# Side-chain swaps in a minibinder for 7,8-dihydroneopterin aldolase

The target was 7,8-dihydroneopterin aldolase from Mucilaginibacter.

Target sequence: MVKVALQGVKFFAYHGFYPEEQVLGNHFIIDVSVEFPQQHHYSDDEIAHTINYEQLYAMVDTEMCHTRKLLETVVQGIIDRVKVAYTFAEIIKVSITKQNPPLAGEVAASFIQITYHKPNDDLQ

Starting binder: SRERRRRSRRLRREFHRYISRLPEVYKNGTLTREDVDELRDIYIYLKRNGILSRNQIERMEKLIEKLKEGVQ

Predicted starting complex, target first:
Amino acid sequence: MVKVALQGVKFFAYHGFYPEEQVLGNHFIIDVSVEFPQQHHYSDDEIAHTINYEQLYAMVDTEMCHTRKLLETVVQGIIDRVKVAYTFAEIIKVSITKQNPPLAGEVAASFIQITYHKPNDDLQ
Amino acid sequence: SRERRRRSRRLRREFHRYISRLPEVYKNGTLTREDVDELRDIYIYLKRNGILSRNQIERMEKLIEKLKEGVQ
């Protein structure tokens, strides 16, 4: 299994359930990872045999530009986009961290993660 | 204090009254990203605690005045 990831991708964005959140904006951190079977020996130094970091970033950036109420919706949108682009992916993990969330208690950050596992085919 | 609590409640109401101007005030440069971050943090503190410190009141008052003016 090969794992390709972008870690600690920082955004200022307007996701939030309350109207004032969607006007004020906040700081978010995205982590995304994709795991897939190694089908190539990487000594041949070919980018076509791996996941392109620039394309992965662009998918995250695109979804972060669509303001949502729920952070789960943002994360799900990223997973769906990566899943379509990289059909060979076995595992996709996406997390979003929201700094200083407007909760009743003193909380440094809130965290949402969704993990996609490619369904098993009956073909074995 | 009672005065700080009264001013804090007034600032919360004014925040909600004028916050819709923030996109324009930010776009025209009257408020910086640091100002928006500060306003957000003070507002969240106010929402949690119901009362602001004297320093937070003074800073929030300045930021809200910039929202009211809309232009520099």

All structures were computer models, and every effect on binding was predicted from them rather than measured.

Trial 1. P23→E + R40→N changed both helices of the starting binder, the first parent sequence. P23, in helix 1, lay against target V23, while R40, in helix 2, touched target L24 and hydrogen-bonded to target N26. The variant's predicted affinity was far lower, and the parent sequence stayed. No reliable bound structure emerged. Losing either set of contacts could have been responsible, and the two swaps could not be separated.

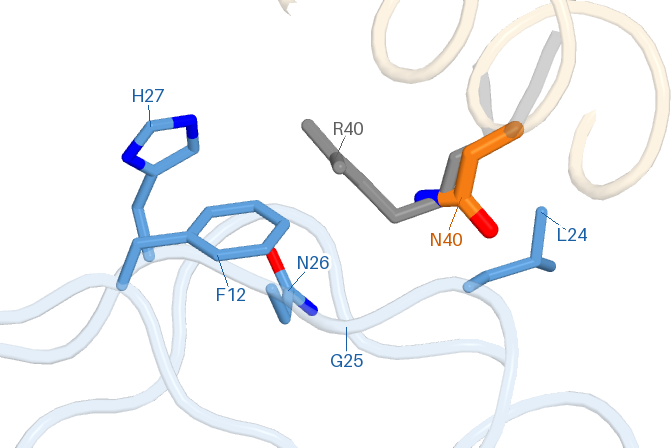
R40→N overlaid on the parent's pose, with the old side chain gray, the new one orange and target F12, L24, G25, N26 and H27 blue. Throughout, dashed lines are the polar contacts of just the one model drawn; only those that persist from model to model count as bonds in the text.

Trial 2. Y43→F removed the hydroxyl from a helix 2 tyrosine that had rested on target E20 and hydrogen-bonded to it. The computed outcome was a much more stable complex, and the variant became the parent sequence. F43 nestled among target Y18, E20, L24 and P102, a largely nonpolar patch that likely suited a plain ring. Elsewhere, binder R12 gained a salt bridge to target E20, and binder H16 and I19 reached target P19. Binder I19 and L22 left target L24, and binder R33 left target F12, so the benefit may have included a resettling of the whole interface.

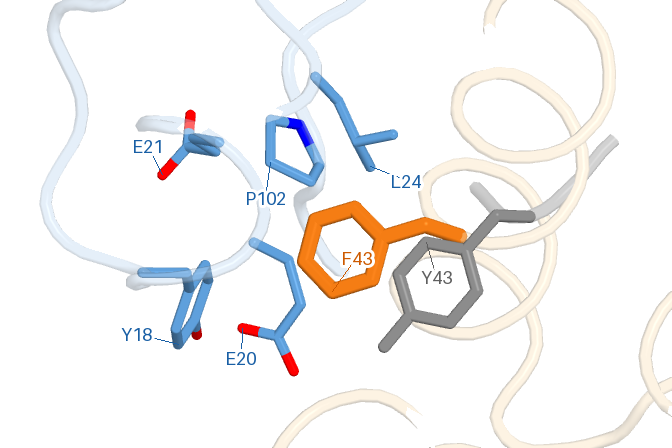
Y43→F with target Y18, E20, E21, L24 and P102.

Trial 3. R40→I replaced the helix 2 arginine, which now lay across target F12 and L24. By prediction, the swap probably impaired binding severely, and it was dropped. The binder could not be placed on the target with confidence. Isoleucine is hydrophobic but short and branched, so nonpolar character alone apparently could not replace arginine's reach and charged tip.

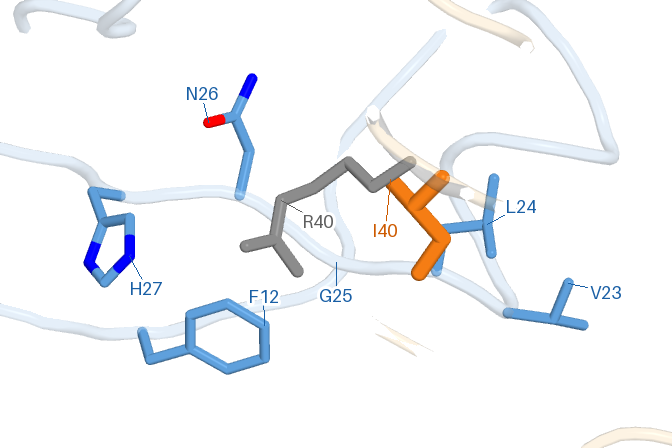
R40→I overlaid on the parent's pose, near target F12, L24, G25 and N26.

Trial 4. I19→V + R48→Q shortened one side chain in each helix. I19 had touched target P19, E20 and V23. R48 had formed a salt bridge with target E106 and hydrogen bonds to the backbone of target G105 and V107. The pair amounted to a predicted upgrade to binding and was carried forward. V19 touched only target E20, which binder H16 now also contacted and hydrogen-bonded. Q48 kept the backbone-to-backbone bond with target G105 and added hydrogen bonds to target N100 and the backbone of target P101. The amide may have fitted that loop better, or valine may have let helix 1 settle differently.

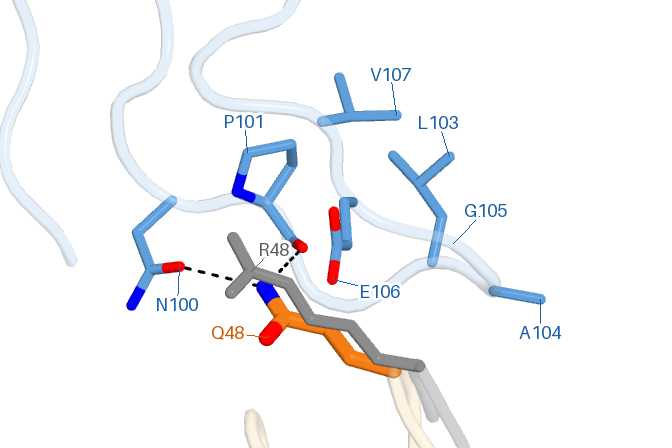
R48→Q with target N100, P101, G105, E106 and V107.

Trial 5. F15→R + F43→H exchanged two phenylalanines for polar residues. F15, in helix 1, had covered target E20 and L24, and F43, in helix 2, had met both of those along with target Y18 and P102. The pair was predicted to be strongly unfavorable for binding and was discarded. The models gave no dependable arrangement of the complex. Loss of nonpolar cover around target L24 was a plausible cause, though neither swap was tested alone.

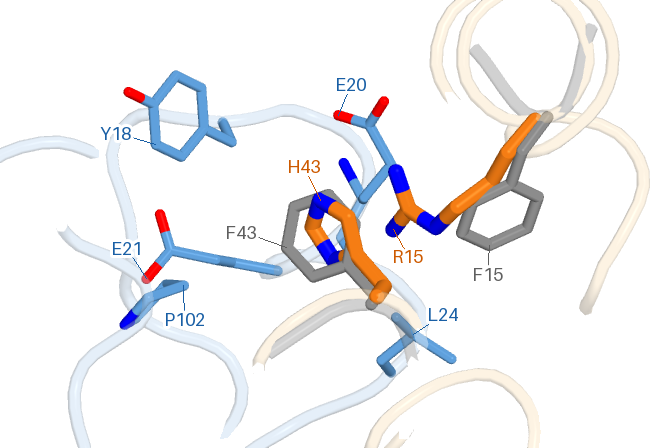
F15→R + F43→H overlaid on the parent's pose, near target Y18, E20, L24 and P102.

Trial 6. R12→K + K47→M altered two basic residues. R12, in helix 1, had made the salt bridge to target E20. K47, in helix 2, had lain along target Y18 and P102, with a hydrogen bond to the tyrosine. Modelled affinity was higher than for the parent sequence, and both swaps were kept. K12 had no lasting target contact, M47 still met both rings without the hydrogen bond, and binder F43 lost touch with target Y18. Methionine may have covered the rings without the cost of partly burying a charge, but this trial alone could not assign the credit.

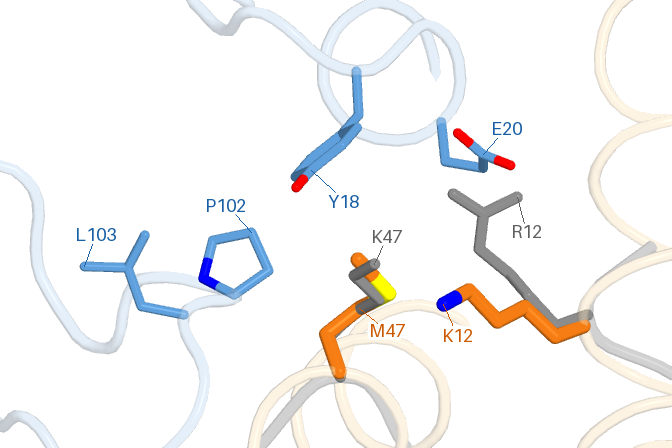
R12→K + K47→M with target Y18, E20, P102 and L103.

Trial 7. V36→G removed a helix 2 side chain that had only grazed target L24. The expected outcome was a less stable complex, so V36 stayed. Glycine remained in marginal contact with the same residue, and the contacts did not explain the decline. Its flexibility may have weakened the helix.

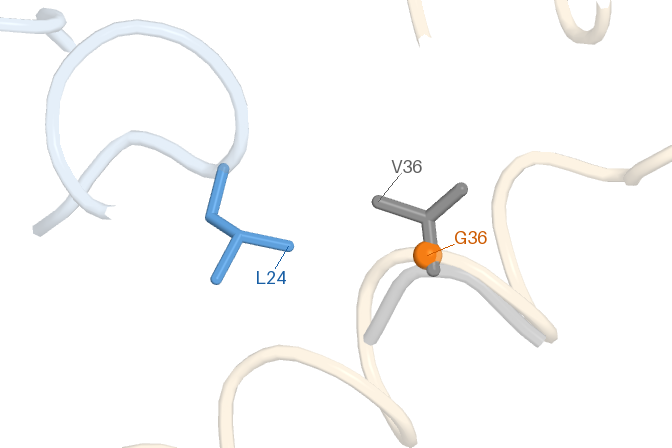
V36→G with target L24.

Trial 8. F15→L + N28→R fell within helix 1, where F15 had leaned on target E20 and L24 and N28 had no regular partner on the target. In the models the pair probably made no difference to binding, and it was not adopted. L15 kept target E20 but lost target L24, while R28 also stayed clear of the target. An aromatic ring therefore seemed dispensable at position 15, at least with leucine in its place.

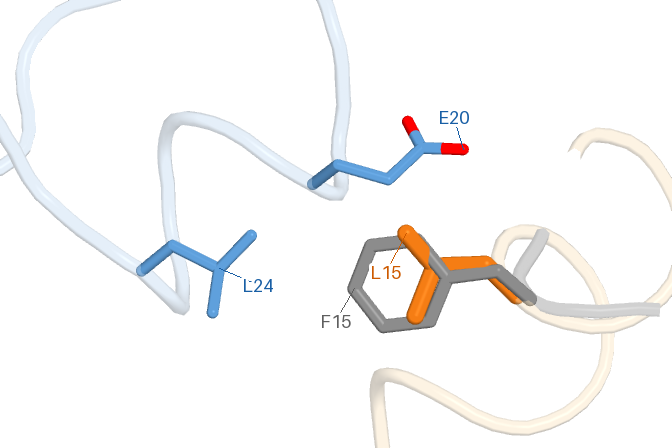
F15→L with target E20 and L24.

Trial 9. R40→Y + Q48→K changed two polar residues of helix 2. R40 had rested on target F12 and L24 and hydrogen-bonded to the backbone of target L24 and G25. Q48 had bonded to target N100, P101 and G105. The pair counted as a large predicted downgrade to binding and was rejected. Y40 touched target L24 and bonded to target N26, but lost target F12 and both backbone bonds. K48 kept target P101 and G105 and traded target N100 for the backbone of target V107. Binder I44 also lost target N100. The new bonds apparently did not repay these losses, and either swap could have contributed.

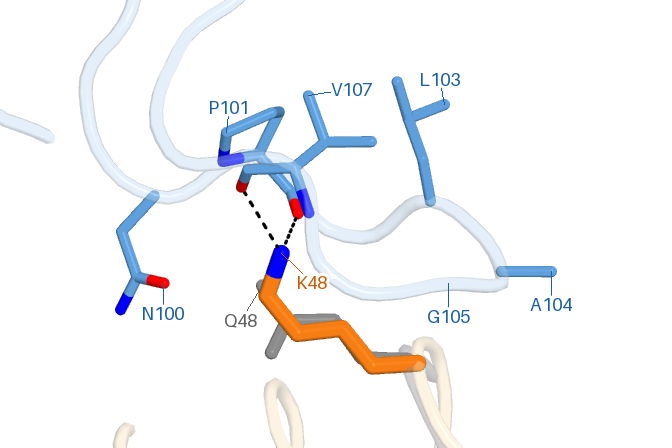
Q48→K with target N100, P101, G105 and V107.

Trial 10. P23→I replaced the helix 1 proline that sat against target V23. The swap was computed to be neutral for binding, and the parent sequence was retained. I23 touched the same valine, while binder V19 lost the contact it had by then made with it. Either nonpolar side chain seemed adequate here.

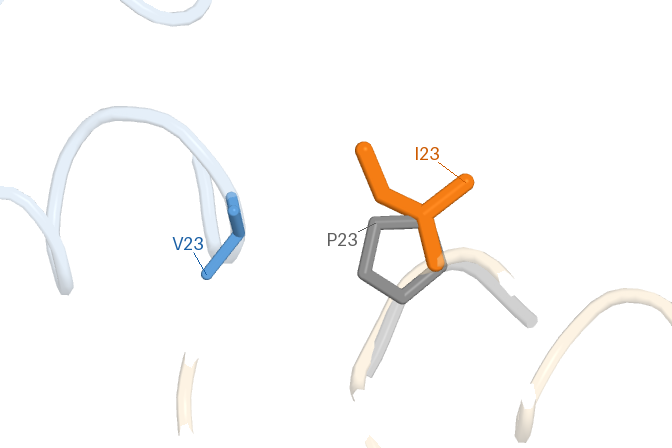
P23→I with target V23.

Trial 11. K12→R restored the original helix 1 arginine, where lysine had made no persistent target contact. Predicted affinity was similar to that of the parent sequence, which kept K12. The salt bridge to target E20 returned, as did the contact between binder F43 and target Y18, with no evident benefit. Exposed salt bridges often add little because water competes for both charges. The reversal also pointed to K47→M as the source of the gain in trial 6.

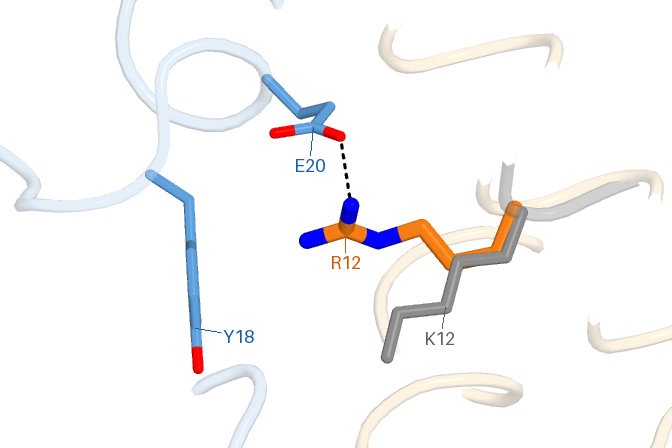
K12→R with target Y18 and E20.

Trial 12. H16→S + L22→Q changed two helix 1 residues. H16 had pressed against target P19 and E20, hydrogen-bonding to the latter, and L22 had touched target V23. The modelled outcome was a greatly destabilized complex, and neither swap was kept. S16 preserved the hydrogen bond but not the packing, and Q22 made no steady contact. Binder Y26 replaced binder P23 against target V23. Lost packing at one or both swapped positions was the likely cause.

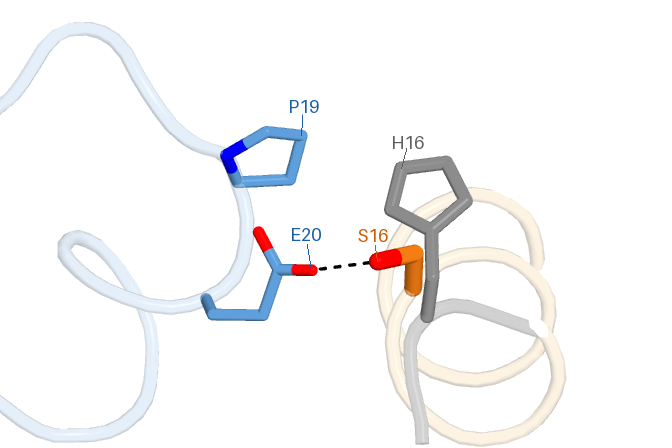
H16→S with target P19 and E20.

Trial 13. S53→K added a positive charge at a binder loop position that had no consistent contact with the target. The swap probably left binding as it was, according to the prediction, and was not taken up. Lysine found no partner either, presumably because it lay too far from the target.

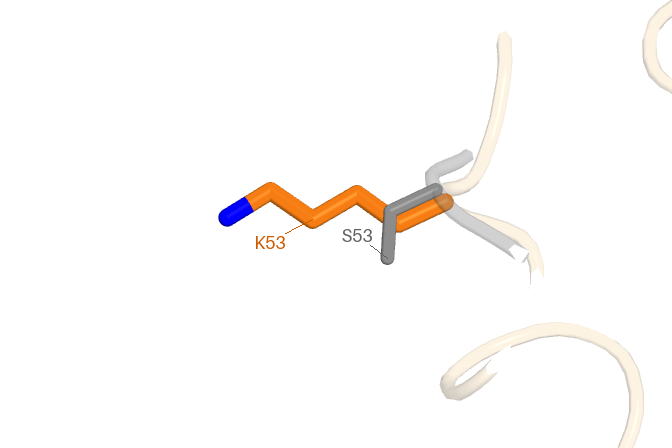
S53→K, with no target residue near enough to be drawn.

Trial 14. L22→Y put an aromatic residue in place of the helix 1 leucine beside target V23. It was a downgrade to predicted binding, so L22 remained. Y22 made no lasting contact, and binder Y26 again displaced binder P23 at target V23. The same shift had accompanied glutamine, suggesting that this spot preferred a moderately sized aliphatic side chain to a polar or bulky one.

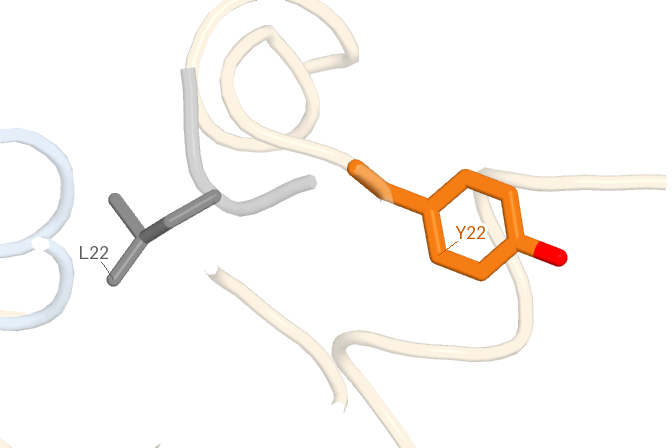
L22→Y, with the old binder overlaid on the new pose and no target residue near enough to be drawn.

Trial 15. F15→I + R40→F changed residues that met target L24 from different helices. F15 had also touched target E20, while R40 had touched target F12 and bonded to the backbone of target L24 and G25. The pair was highly unfavorable for modelled binding and was set aside. No trustworthy bound pose was found. Phenylalanine's side chain could not donate arginine's hydrogen bonds, which fitted the earlier results at position 40, although isoleucine at 15 may have added to the loss.

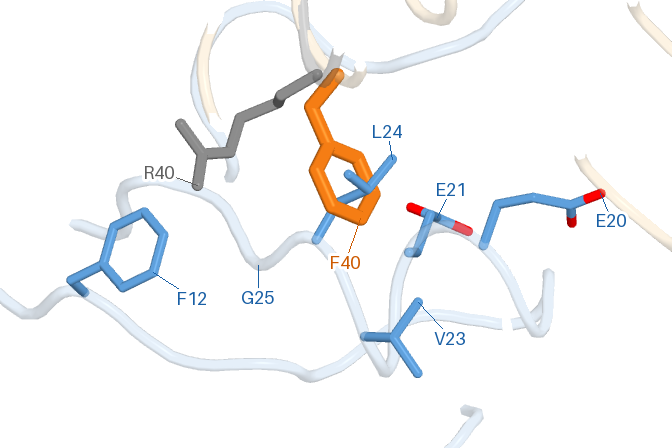
R40→F overlaid on the parent's pose, near target F12, E20, L24 and G25.

Trial 16. M47→F replaced the helix 2 methionine lying on target Y18 and P102. The variant's computed affinity was lower, and the parent sequence stood. F47 touched the same two residues, so the contacts gave no explanation. A flexible chain may have followed the two target rings more closely than a rigid ring could.

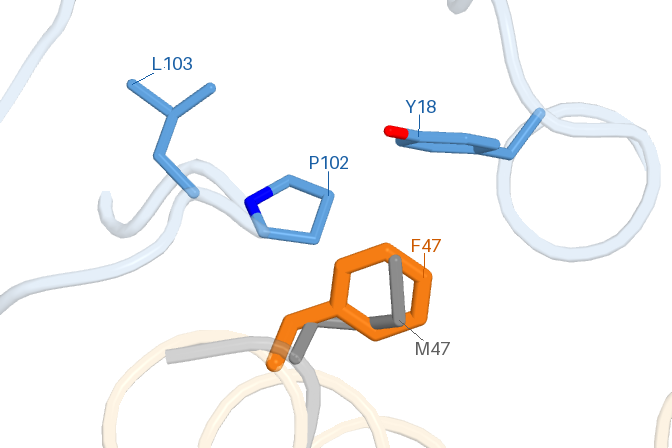
M47→F with target Y18, P102 and L103.

Trial 17. R40→E + Q48→E introduced two acids into helix 2. R40 had bonded to the backbone of target L24 and G25, and Q48 to target N100, P101 and G105. The predicted outcome was a far less stable complex, and the pair was dropped. The binder's position was too uncertain to assign contacts. Glutamate's charged side chain cannot donate hydrogen bonds to backbone carbonyls, and nearby target acids may have repelled it, but the share of each swap was unknown.

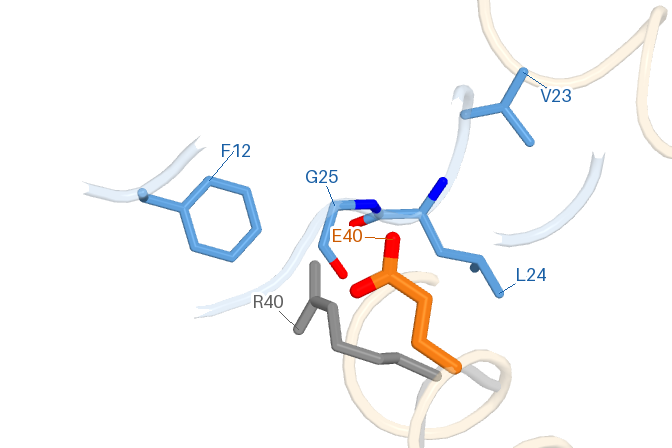
R40→E overlaid on the parent's pose, near target F12, V23, L24 and G25.

Trial 18. L39→P + R40→I changed neighbors in helix 2 that had both touched target L24, with R40 also reaching target F12 and G25. On the computed evidence the pair probably impaired binding greatly, and it was not kept. Both new residues met target L24 and I40 met target G25, but the backbone hydrogen bonds and the contact with target F12 were gone. Binder F43 also lost target L24. Proline may have distorted the helix, though R40→I alone had already caused a large predicted loss in an earlier parent sequence.

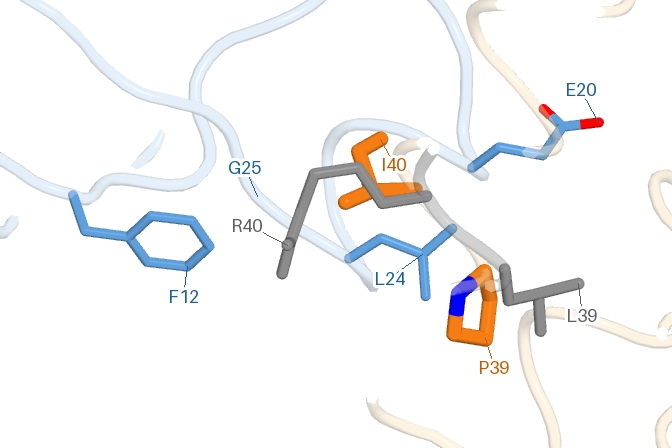
L39→P + R40→I with target F12, E20, L24 and G25.

The best design carried R12→K + I19→V + Y43→F + K47→M + R48→Q. Its interface was modelled with confidence, and its predicted binding was far better than that of the starting binder.

Final binder: SRERRRRSRRLKREFHRYVSRLPEVYKNGTLTREDVDELRDIFIYLMQNGILSRNQIERMEKLIEKLKEGVQ

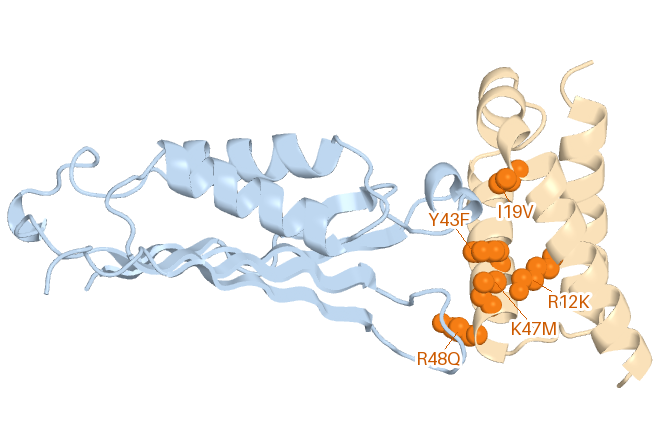
The final complex, with the target pale blue, the binder pale orange and side chains that differ from the start as orange spheres.

The predictions favored a binder that covered two target stretches, Y18 to G25 and N100 to G105, with nonpolar side chains flanked by hydrogen-bond donors. On binder helix 2, phenylalanine at 43 gave the clearest single gain, and methionine at 47 was preferred to lysine or phenylalanine. Arginine at 40 combined packing with bonds to the target backbone, and every variant lacking it fared far worse. Glutamine at 48 bonded to the second stretch, although its benefit was seen only together with valine at 19. Binder L39 and I44 completed the packing.

On binder helix 1, the favored design had histidine at 16, leucine at 22 and nonpolar residues at 15, 19 and 23, with leucine tolerated at 15 and isoleucine at 23. A salt bridge from position 12 or a charge at 53 brought no predicted gain. The predictions argued against replacing R40, putting glycine or proline into helix 2, or placing tyrosine at 22 or 43. Mostly through paired swaps, they also argued against making the binder polar where it met target V23 and L24 with nonpolar side chains.